Scientist: A tryptophan sits beside a proline in a helix of my target, Rho GTPase-activating protein 35-like from Lingula unguis. I'm looking at that surface with a three-helix minibinder of 63 residues.

The target is: MKMSLDDYLQGDAILPMFVEKCIVYIEENGLGSEGLYRVPGNKAHVELLLQKFNEDHTLVFTDLEISVNDVATAVKTFFRELQEPLIPNKLNNEFISAAGIHDKTRRLQALREVLQKLPAGNYRVLKFIATHLNKVTTLSDVNCMTSTNLAICWWPTLLRPEFASLTDMASSAGSLQAVVQTIIDHHGFFFE

The starting binder is: MSKKKFRKLFDEFWDYKIQYFFPEAGSMSAPKLLKAFKKFVKKRGKKNPDEDLEELIKEFEKQ

The predicted pose of the binder on its target:
């Protein structure tokens, strides 16, 4: 029923086509949009966008009456509907442990090592998303979206932990948010 | 399964949270987050009285 990331990378695709189209659209039309990735799109518009793209991959987004927030919600929905999360659950504890290292240099080196354990396709797509989200932060004076705010909005889209308890949920949310924030802030060291 | 149902409820809560707790969303402590989540569940349960949200939370808390 749900498709894997690899299903979208068939035929020598570097990135899932929908993800690339959404990000290009947002970078061309929406980087200055206040609350980008925080303000939800219209549910009916998002559902229509997803449906129309599934019917015709040559869809031109500007032909639809949709907002930047609709596209932003749609790309997050794409990741939430993957069979497995972009960051595989088997790595969650390694990411959390690495992010907890107090010395900044050691922390970044440990996070880089965990990132190398991602499957190649997952690594490429995460690089693309992290680069995009960092670019959003360069306009935070206009769009109000710092790396902290983006990490809050994006960590549940990129990671899909199974919580052992309500207490685990509450403590894990902060740690996983910190992982994503660090990836956004230091994307150049991690991926370039 | 009940873990899948809980995760969907958490995702709905988180989407609600980022709409209404900006800009303080990143500073919320674990106790405050738990309180906010339980308040969200009660509010959603009133809208969907035939859904056993309170029982789901009780089962999850036992673990």
């Amino acid at each position: 029923m749900k498709m894997s990331l690899d299903d979208y990378l068939q035929g020598d695709a570097i990135l899932p086509m929908f993800v690339e189209k959404c990000i290009v659209y947002i970078e061309e039309n929406g980087l200055g949009s206040e609350g980008l990735y925080r303000v939800p799109g219209n549910k009916a518009h998002v559902e229509l966008l997803l449906q129309k793209f599934n019917e015709d991959h040559t869809l031109v987004f500007t032909d639809l009456e949709i907002s930047v927030n609709d596209v932003a919600t749609a790309v997050k929905t794409f990741f939430r509907e993957l069979q497995e999360p972009l960051i595989p659950n088997k790595l969650n504890n390694e990411f959390i442990s690495a992010a907890g290292i107090h010395d900044k240099t050691r922390r970044l080196q440990a996070l880089r090592e965990v990132l190398q354990k991602l499957p190649a396709g997952n690594y490429r797509v995460l690089k693309f998303i992290a680069t995009h989200l960092n670019k959003v932060t360069t306009l935070s004076d206009v769009n109000c979206m710092t790396s902290t705010n983006l990490a809050i909005c994006w960590w549940p889209t990129l990671l899909r932990p199974e919580f052992a308890s309500l207490t685990d949920m509450a403590s894990s949310a902060g740690s996983l948010q910190a992982v994503v924030q660090t990836i956004i802030d230091h994307h150049g060291f991690f991926f370039e | 399964m009940s873990k899948k149902k809980f995760r969907k409820l958490f995702d709905e809560f988180w989407d609600y949270k980022i709409q209404y707790f900006f800009p303080e969303a990143g500073s919320m402590s674990a106790p405050k987050l738990l309180k906010a989540f339980k308040k969200f569940v009660k509010k959603r349960g009133k809208k969907n009285p035939d859904e056993d949200l309170e029982e789901l939370i009780k089962e999850f808390e036992k673990q």

Colleague: That's the target's Trp155, next to Pro156. Every structure and binding change here is a computational prediction, not an experimental observation. Each design is compared with the template, the best binder so far, and mutations are always the binder's.

Scientist: What's the verdict on L33N+L34M?

Colleague: Unfavourable, with weaker binding predicted. In helix 2, Leu33 rests on the target's Ala170 and Leu34 on its Leu166. The mutant has no reliable pose, but polar asparagine plausibly suits that greasy surface poorly.

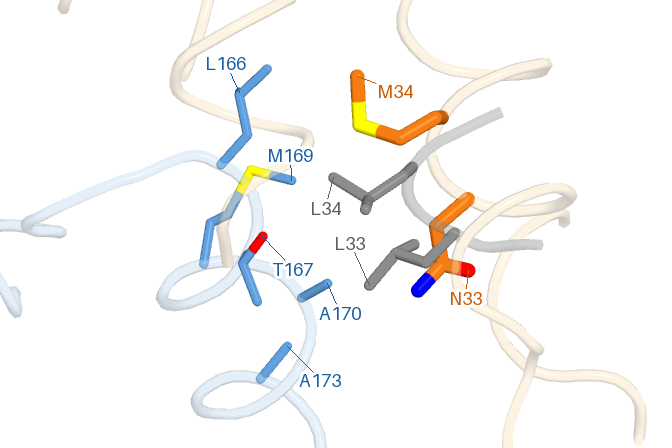
L33N+L34M overlaid on the earlier pose near Leu166 and Ala170, with old side chains gray, new ones orange and target residues blue. Dashes in these pictures mark polar contacts in a single prediction; the text follows the consensus of the predictions, so the two can differ.

Scientist: Would I18W+F37Y tighten or loosen the grip on the target?

Colleague: Loosen it greatly, the model says. Ile18, in helix 1, meets the target's Arg38 and Cys153; Phe37, in helix 2, covers its Leu166 and Met169. Extra bulk or a buried hydroxyl could be responsible, but no dependable pose emerges.

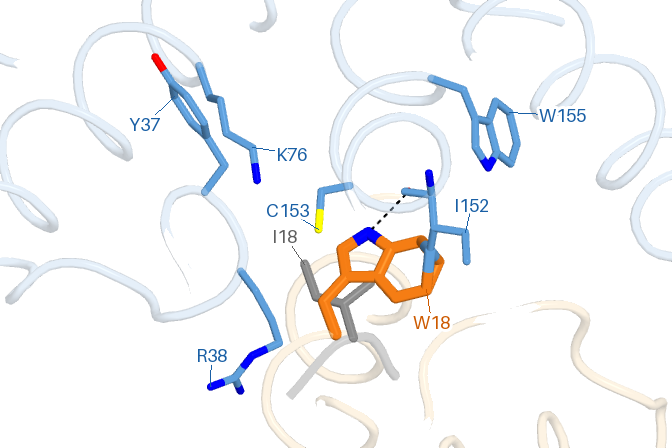
I18W near the target's Arg38, Ile152 and Cys153.

Scientist: Is D11Y+F22V deleterious to binding?

Colleague: No, it's predicted to be neutral. In helix 1, Asp11 only grazes the target's Pro156, whereas tyrosine lies against Pro156 and Arg160. Shrinking loop residue Phe22 gives up packing on the target's Arg38 and Asn149, so gain and loss may cancel.

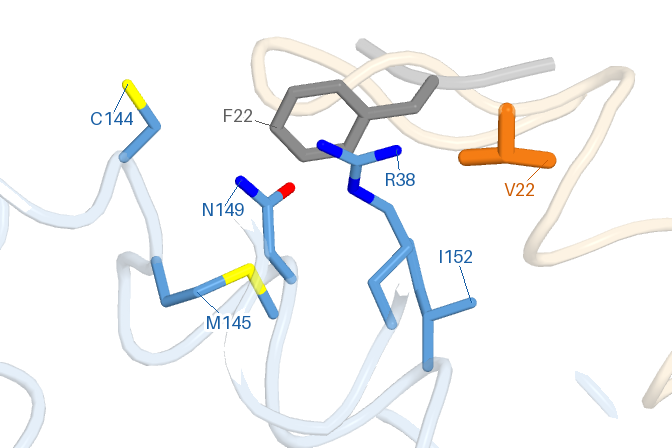
F22V near the target's Arg38, Asn149 and Ile152.

Scientist: Can you tell me whether R7W+Q19A improves or worsens binding?

Colleague: Improves it, by prediction, so this becomes the template. Both sit in helix 1. Arg7 meets the target's Arg160 and hydrogen-bonds to its Pro161 backbone. Tryptophan drops that bond but spreads over Arg160, Pro161 and Phe163, perhaps also relieving repulsion between arginines. Ala19 gives up Gln19's contact with the target's Pro40, while the binder's Lys3 gains a salt bridge to Glu162. Neither mutation can take sole credit.

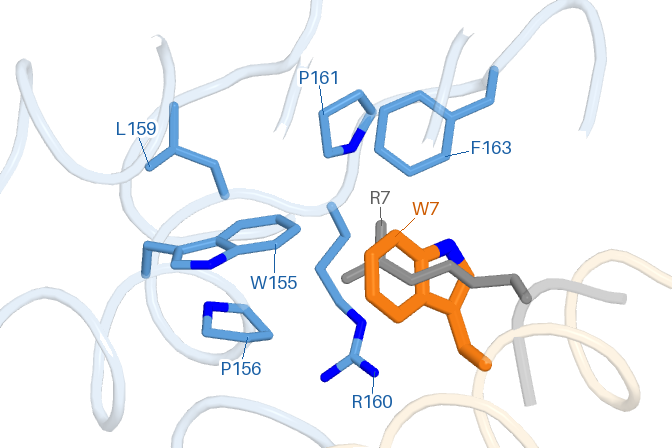
R7W beside the target's Arg160, Pro161 and Phe163.

Scientist: Is F6W+E61M something I'd regret ordering, binding-wise?

Colleague: Probably; predicted binding gets much worse. Phe6, in helix 1, lies against the target's Phe163, where tryptophan might be too large. Glu61, in helix 3, has no lasting target contact in this template. Without a trustworthy pose, the cause stays open.

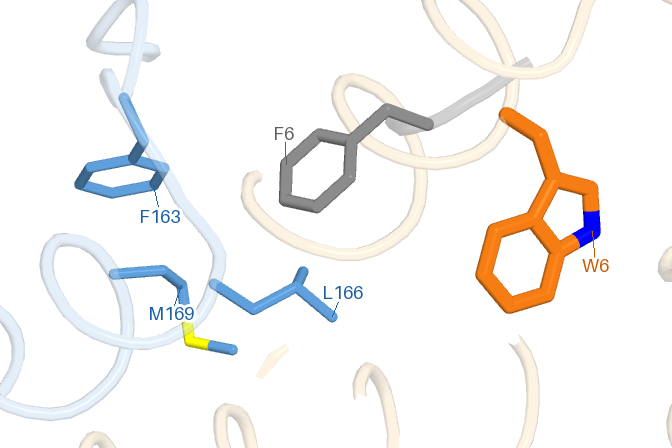
F6W overlaid on the earlier pose near the target's Phe163, Leu166 and Met169.

Scientist: What's the verdict on Y20M+L33F?

Colleague: Unfavourable, with weaker binding expected. In helix 1, Met20 settles on the target's Pro40, which Tyr20 only brushes. Phe33 touches the target's Met169 and Ala170, just as leucine does. These contacts don't explain the decline.

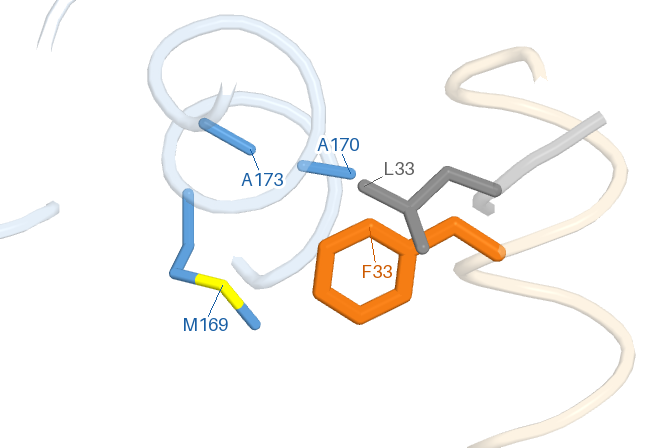
L33F beside the target's Met169, Ala170 and Ala173.

Scientist: Would F37H+F60V tighten or loosen the grip?

Colleague: Loosen it sharply in the model, leaving no credible pose. Phe37 and helix 3's Phe60 both press on the target's Leu166. Histidine is more polar and valine smaller, so the pair probably strips away its hydrophobic cover.

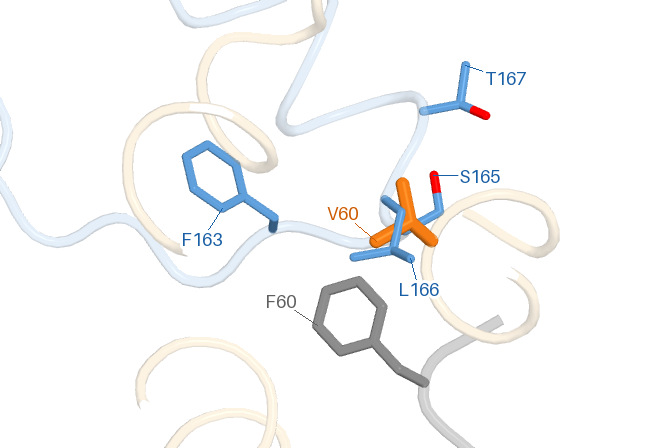
F60V overlaid on the earlier pose near the target's Ser165 and Leu166.

Scientist: Is F10Y+E61M deleterious to binding?

Colleague: Yes, strongly so by prediction, and the pose is uncertain. Phe10, in helix 1, nestles against the target's Trp155, Pro156 and Met169. A hydroxyl might be unwelcome there, but both designs carrying E61M fare badly, so I can't single out tyrosine.

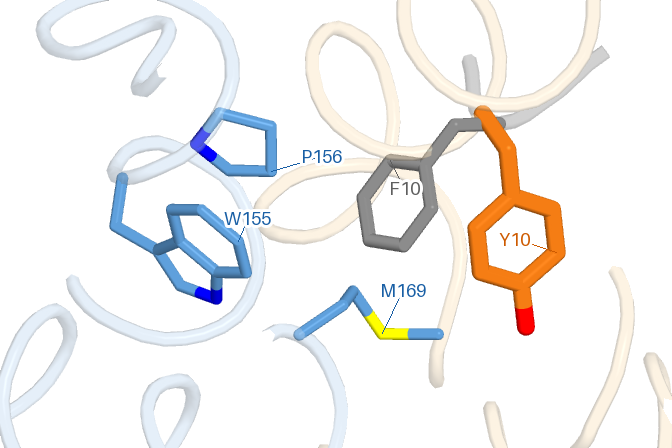
F10Y overlaid on the earlier pose near the target's Trp155, Pro156 and Met169.

Scientist: Does D11W+A30P improve or worsen binding?

Colleague: Improves it, computationally, and both mutations join the template. Asp11 here forms salt bridges with the target's Arg80 and Arg160. Tryptophan trades those for packing on both arginines and Pro156, plus a hydrogen bond to the Pro156 backbone. An indole suits such a spot, offering a broad face and a donor. Pro30, in helix 2, keeps alanine's contacts with the target's Ala170 and Ser171, though it may stiffen the binder.

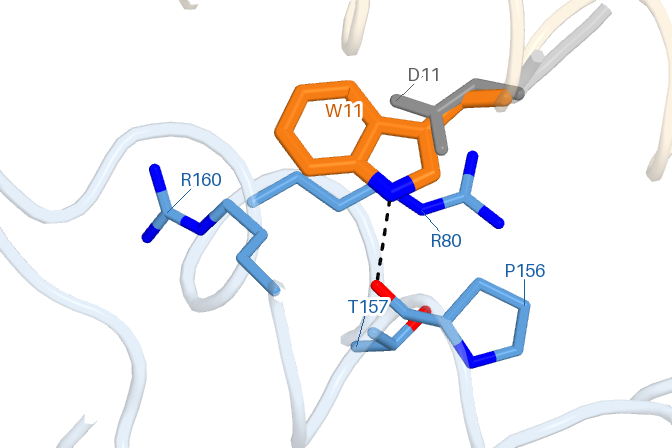
D11W among the target's Arg80, Pro156 and Arg160.

Scientist: Would I regret ordering K3I+G26F?

Colleague: Probably; modelled binding gets far worse. Ile3, in helix 1, loses the salt bridge to the target's Glu162. Replacing loop residue Gly26 with phenylalanine adds packing on the target's Ile152, Trp155, Ala173 and Gln177, but the binder shifts, and its Trp7 leaves Arg160 and Pro161. New contacts may come at the expense of better ones.

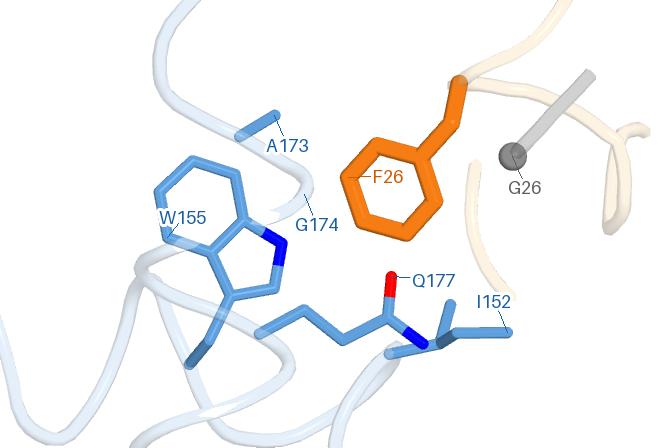
G26F near the target's Ile152, Trp155 and Gln177, with the old binder overlaid on the new pose.

Scientist: What's the verdict on E24K+E51P?

Colleague: Favourable: predicted binding improves, making this the template. Neither glutamate holds a steady target contact. Lys24, in the loop, just skims the target's Thr148, Asn149 and Ile152, and Pro51, in helix 3, makes no lasting contact. Elsewhere, the binder's Trp14 gains packing on Ile152, and its Leu56 and Glu59 on Leu166. The benefit may be indirect, through the binder's shape or charge.

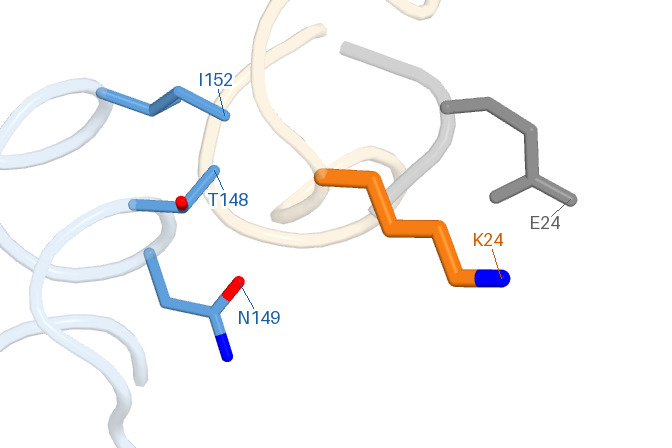
E24K near the target's Thr148, Asn149 and Ile152, with the old binder overlaid on the new pose.

Scientist: Would K3R+F22V tighten or loosen the grip?

Colleague: Neither, the model suggests, so the template stays. Arginine preserves Lys3's positive charge and its salt bridge to the target's Glu162. Phe22 hardly reaches the target in this template, so valine has little to lose.

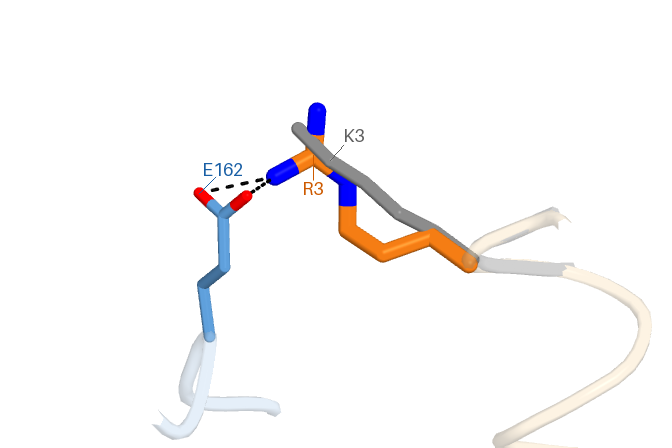
K3R beside the target's Glu162.

Scientist: Is W11Q+L33Y deleterious to binding?

Colleague: Yes, it's predicted to be deleterious. Gln11 keeps the backbone hydrogen bond and the contact with the target's Arg80, but loses tryptophan's packing on Pro156 and Arg160. Tyr33 only grazes the target's Ala170, where leucine sits snugly. Either loss could matter; the hydrogen bond alone doesn't seem enough.

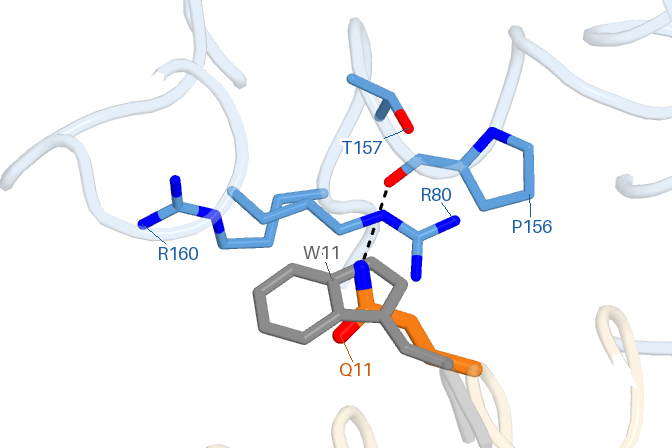
W11Q among the target's Arg80, Pro156 and Arg160.

Scientist: Can you tell me whether W7F+F10L improves or worsens binding?

Colleague: Worsens it greatly, by prediction. Trp7 spans the target's Trp155, Pro156, Arg160, Pro161 and Phe163; phenylalanine reaches only Glu162 and Phe163. Leu10 loses Trp155 and Pro156 and scarcely meets Met169. The binder shifts and its Lys3 salt bridge breaks, suggesting that the smaller side chains can't anchor helix 1.

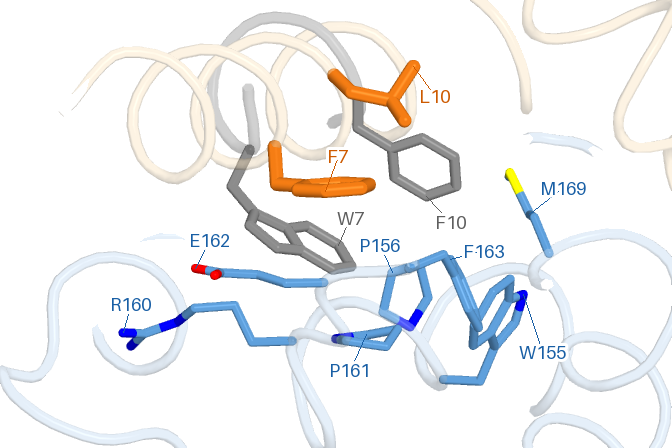
W7F+F10L near the target's Trp155, Pro156, Phe163 and Met169.

Scientist: Is F10I+W11Y something I'd regret ordering?

Colleague: Probably; binding is expected to weaken. Ile10 keeps the target's Met169 but misses Trp155 and Pro156. Tyr11 still lies on the target's Arg80 and Pro156, but exchanges the backbone hydrogen bond for one to Arg160. Both mutations shrink the aromatic surface, a plausible cause.

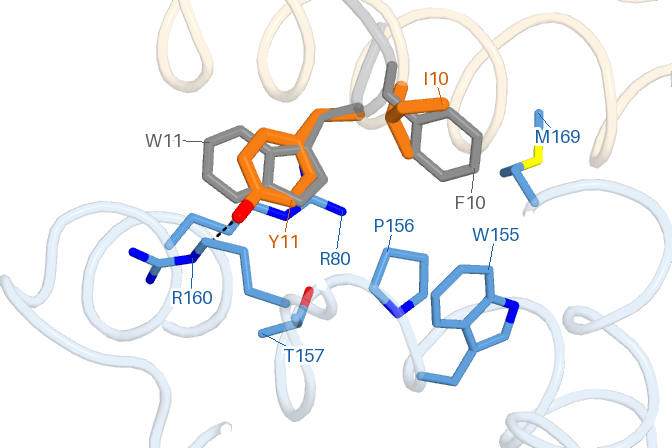
F10I+W11Y near the target's Arg80, Trp155, Pro156 and Arg160.

Scientist: What's the verdict on F10Y+E12A?

Colleague: Neutral. Predicted binding is essentially unchanged. Tyr10 keeps the target's Trp155 and Met169, though not Pro156, and helix 1's position 12 has no regular target contact either way. So tyrosine is tolerated here, which casts suspicion on E61M in the earlier pairing, although the template differs too.

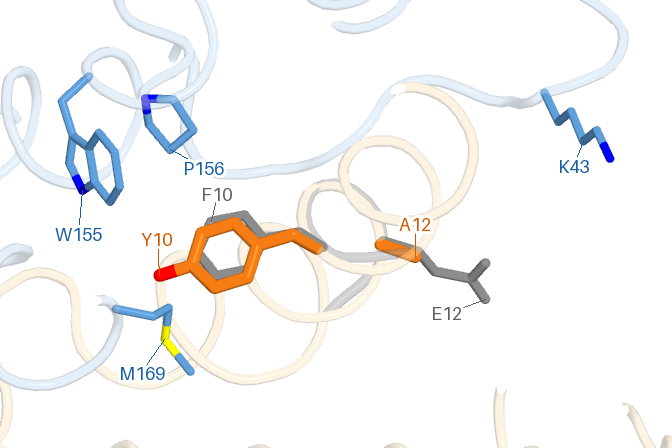
F10Y+E12A with the target's Lys43, Trp155, Pro156 and Met169.

Scientist: Would D15Q+E59N tighten or loosen the grip?

Colleague: Loosen it, in the model. Asp15, in helix 1, forms a salt bridge with the target's Arg80 that uncharged glutamine can't make. Asn59, in helix 3, lets go of the target's Leu166. The binder's Trp11 also loses its backbone hydrogen bond and its hold on Arg160, so Asp15 may help seat nearby residues.

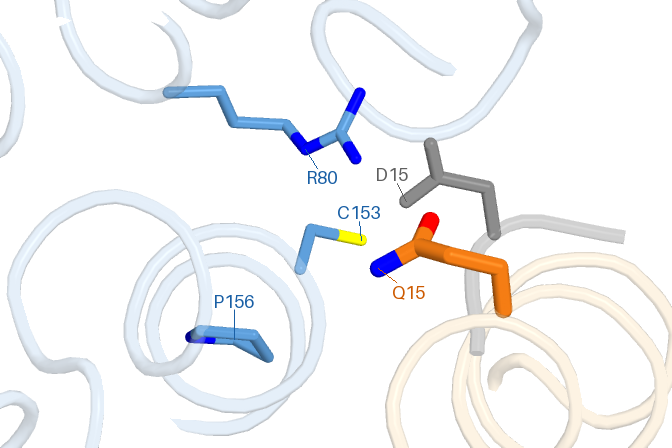
D15Q near the target's Arg80, Cys153 and Pro156.

Scientist: Which design comes out best overall?

Colleague: The one carrying R7W+D11W+Q19A+E24K+A30P+E51P. It's predicted to bind far better than the starting binder, with a confidently modelled interface.

Its sequence is: MSKKKFWKLFWEFWDYKIAYFFPKAGSMSPPKLLKAFKKFVKKRGKKNPDPDLEELIKEFEKQ

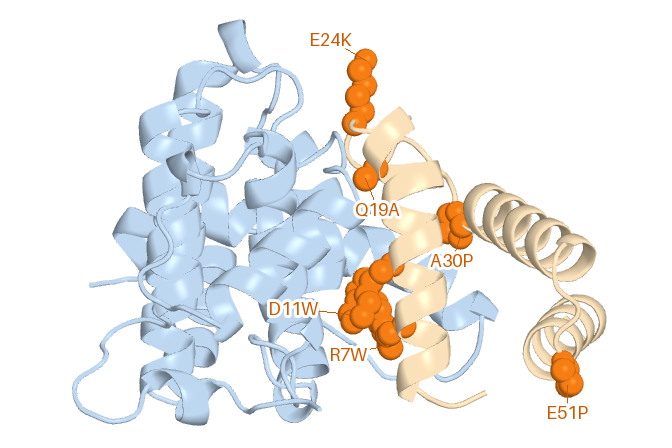
The final complex, with the target pale blue, the binder pale orange and side chains that differ from the start as orange spheres.

Scientist: So what does this target want from a binder?

Colleague: The predictions favour an aromatic face on helix 1, around the target's Trp155 and Pro156. That means tryptophan at binder position 7, reaching Arg160 through Phe163, tryptophan at 11, between Arg80 and Arg160, and phenylalanine or tyrosine at 10. The binder's Trp14, never varied, adds a hydrogen bond to the Ile152 backbone. Flanking charges appear useful: lysine or arginine at 3 for the target's Glu162, and aspartate at 15 for its Arg80.

They also favour keeping the binder's hydrophobic Leu33, Leu34, Phe37 and Phe60 over the target's Leu166, Met169 and Ala170. Positions 12 and 22 look forgiving. Since mutations come in pairs, individual effects remain inferences, but the predictions argue against shrinking the aromatic anchors, adding polarity to that hydrophobic patch, methionine at 61, and loop bulk that may push the binder out of place.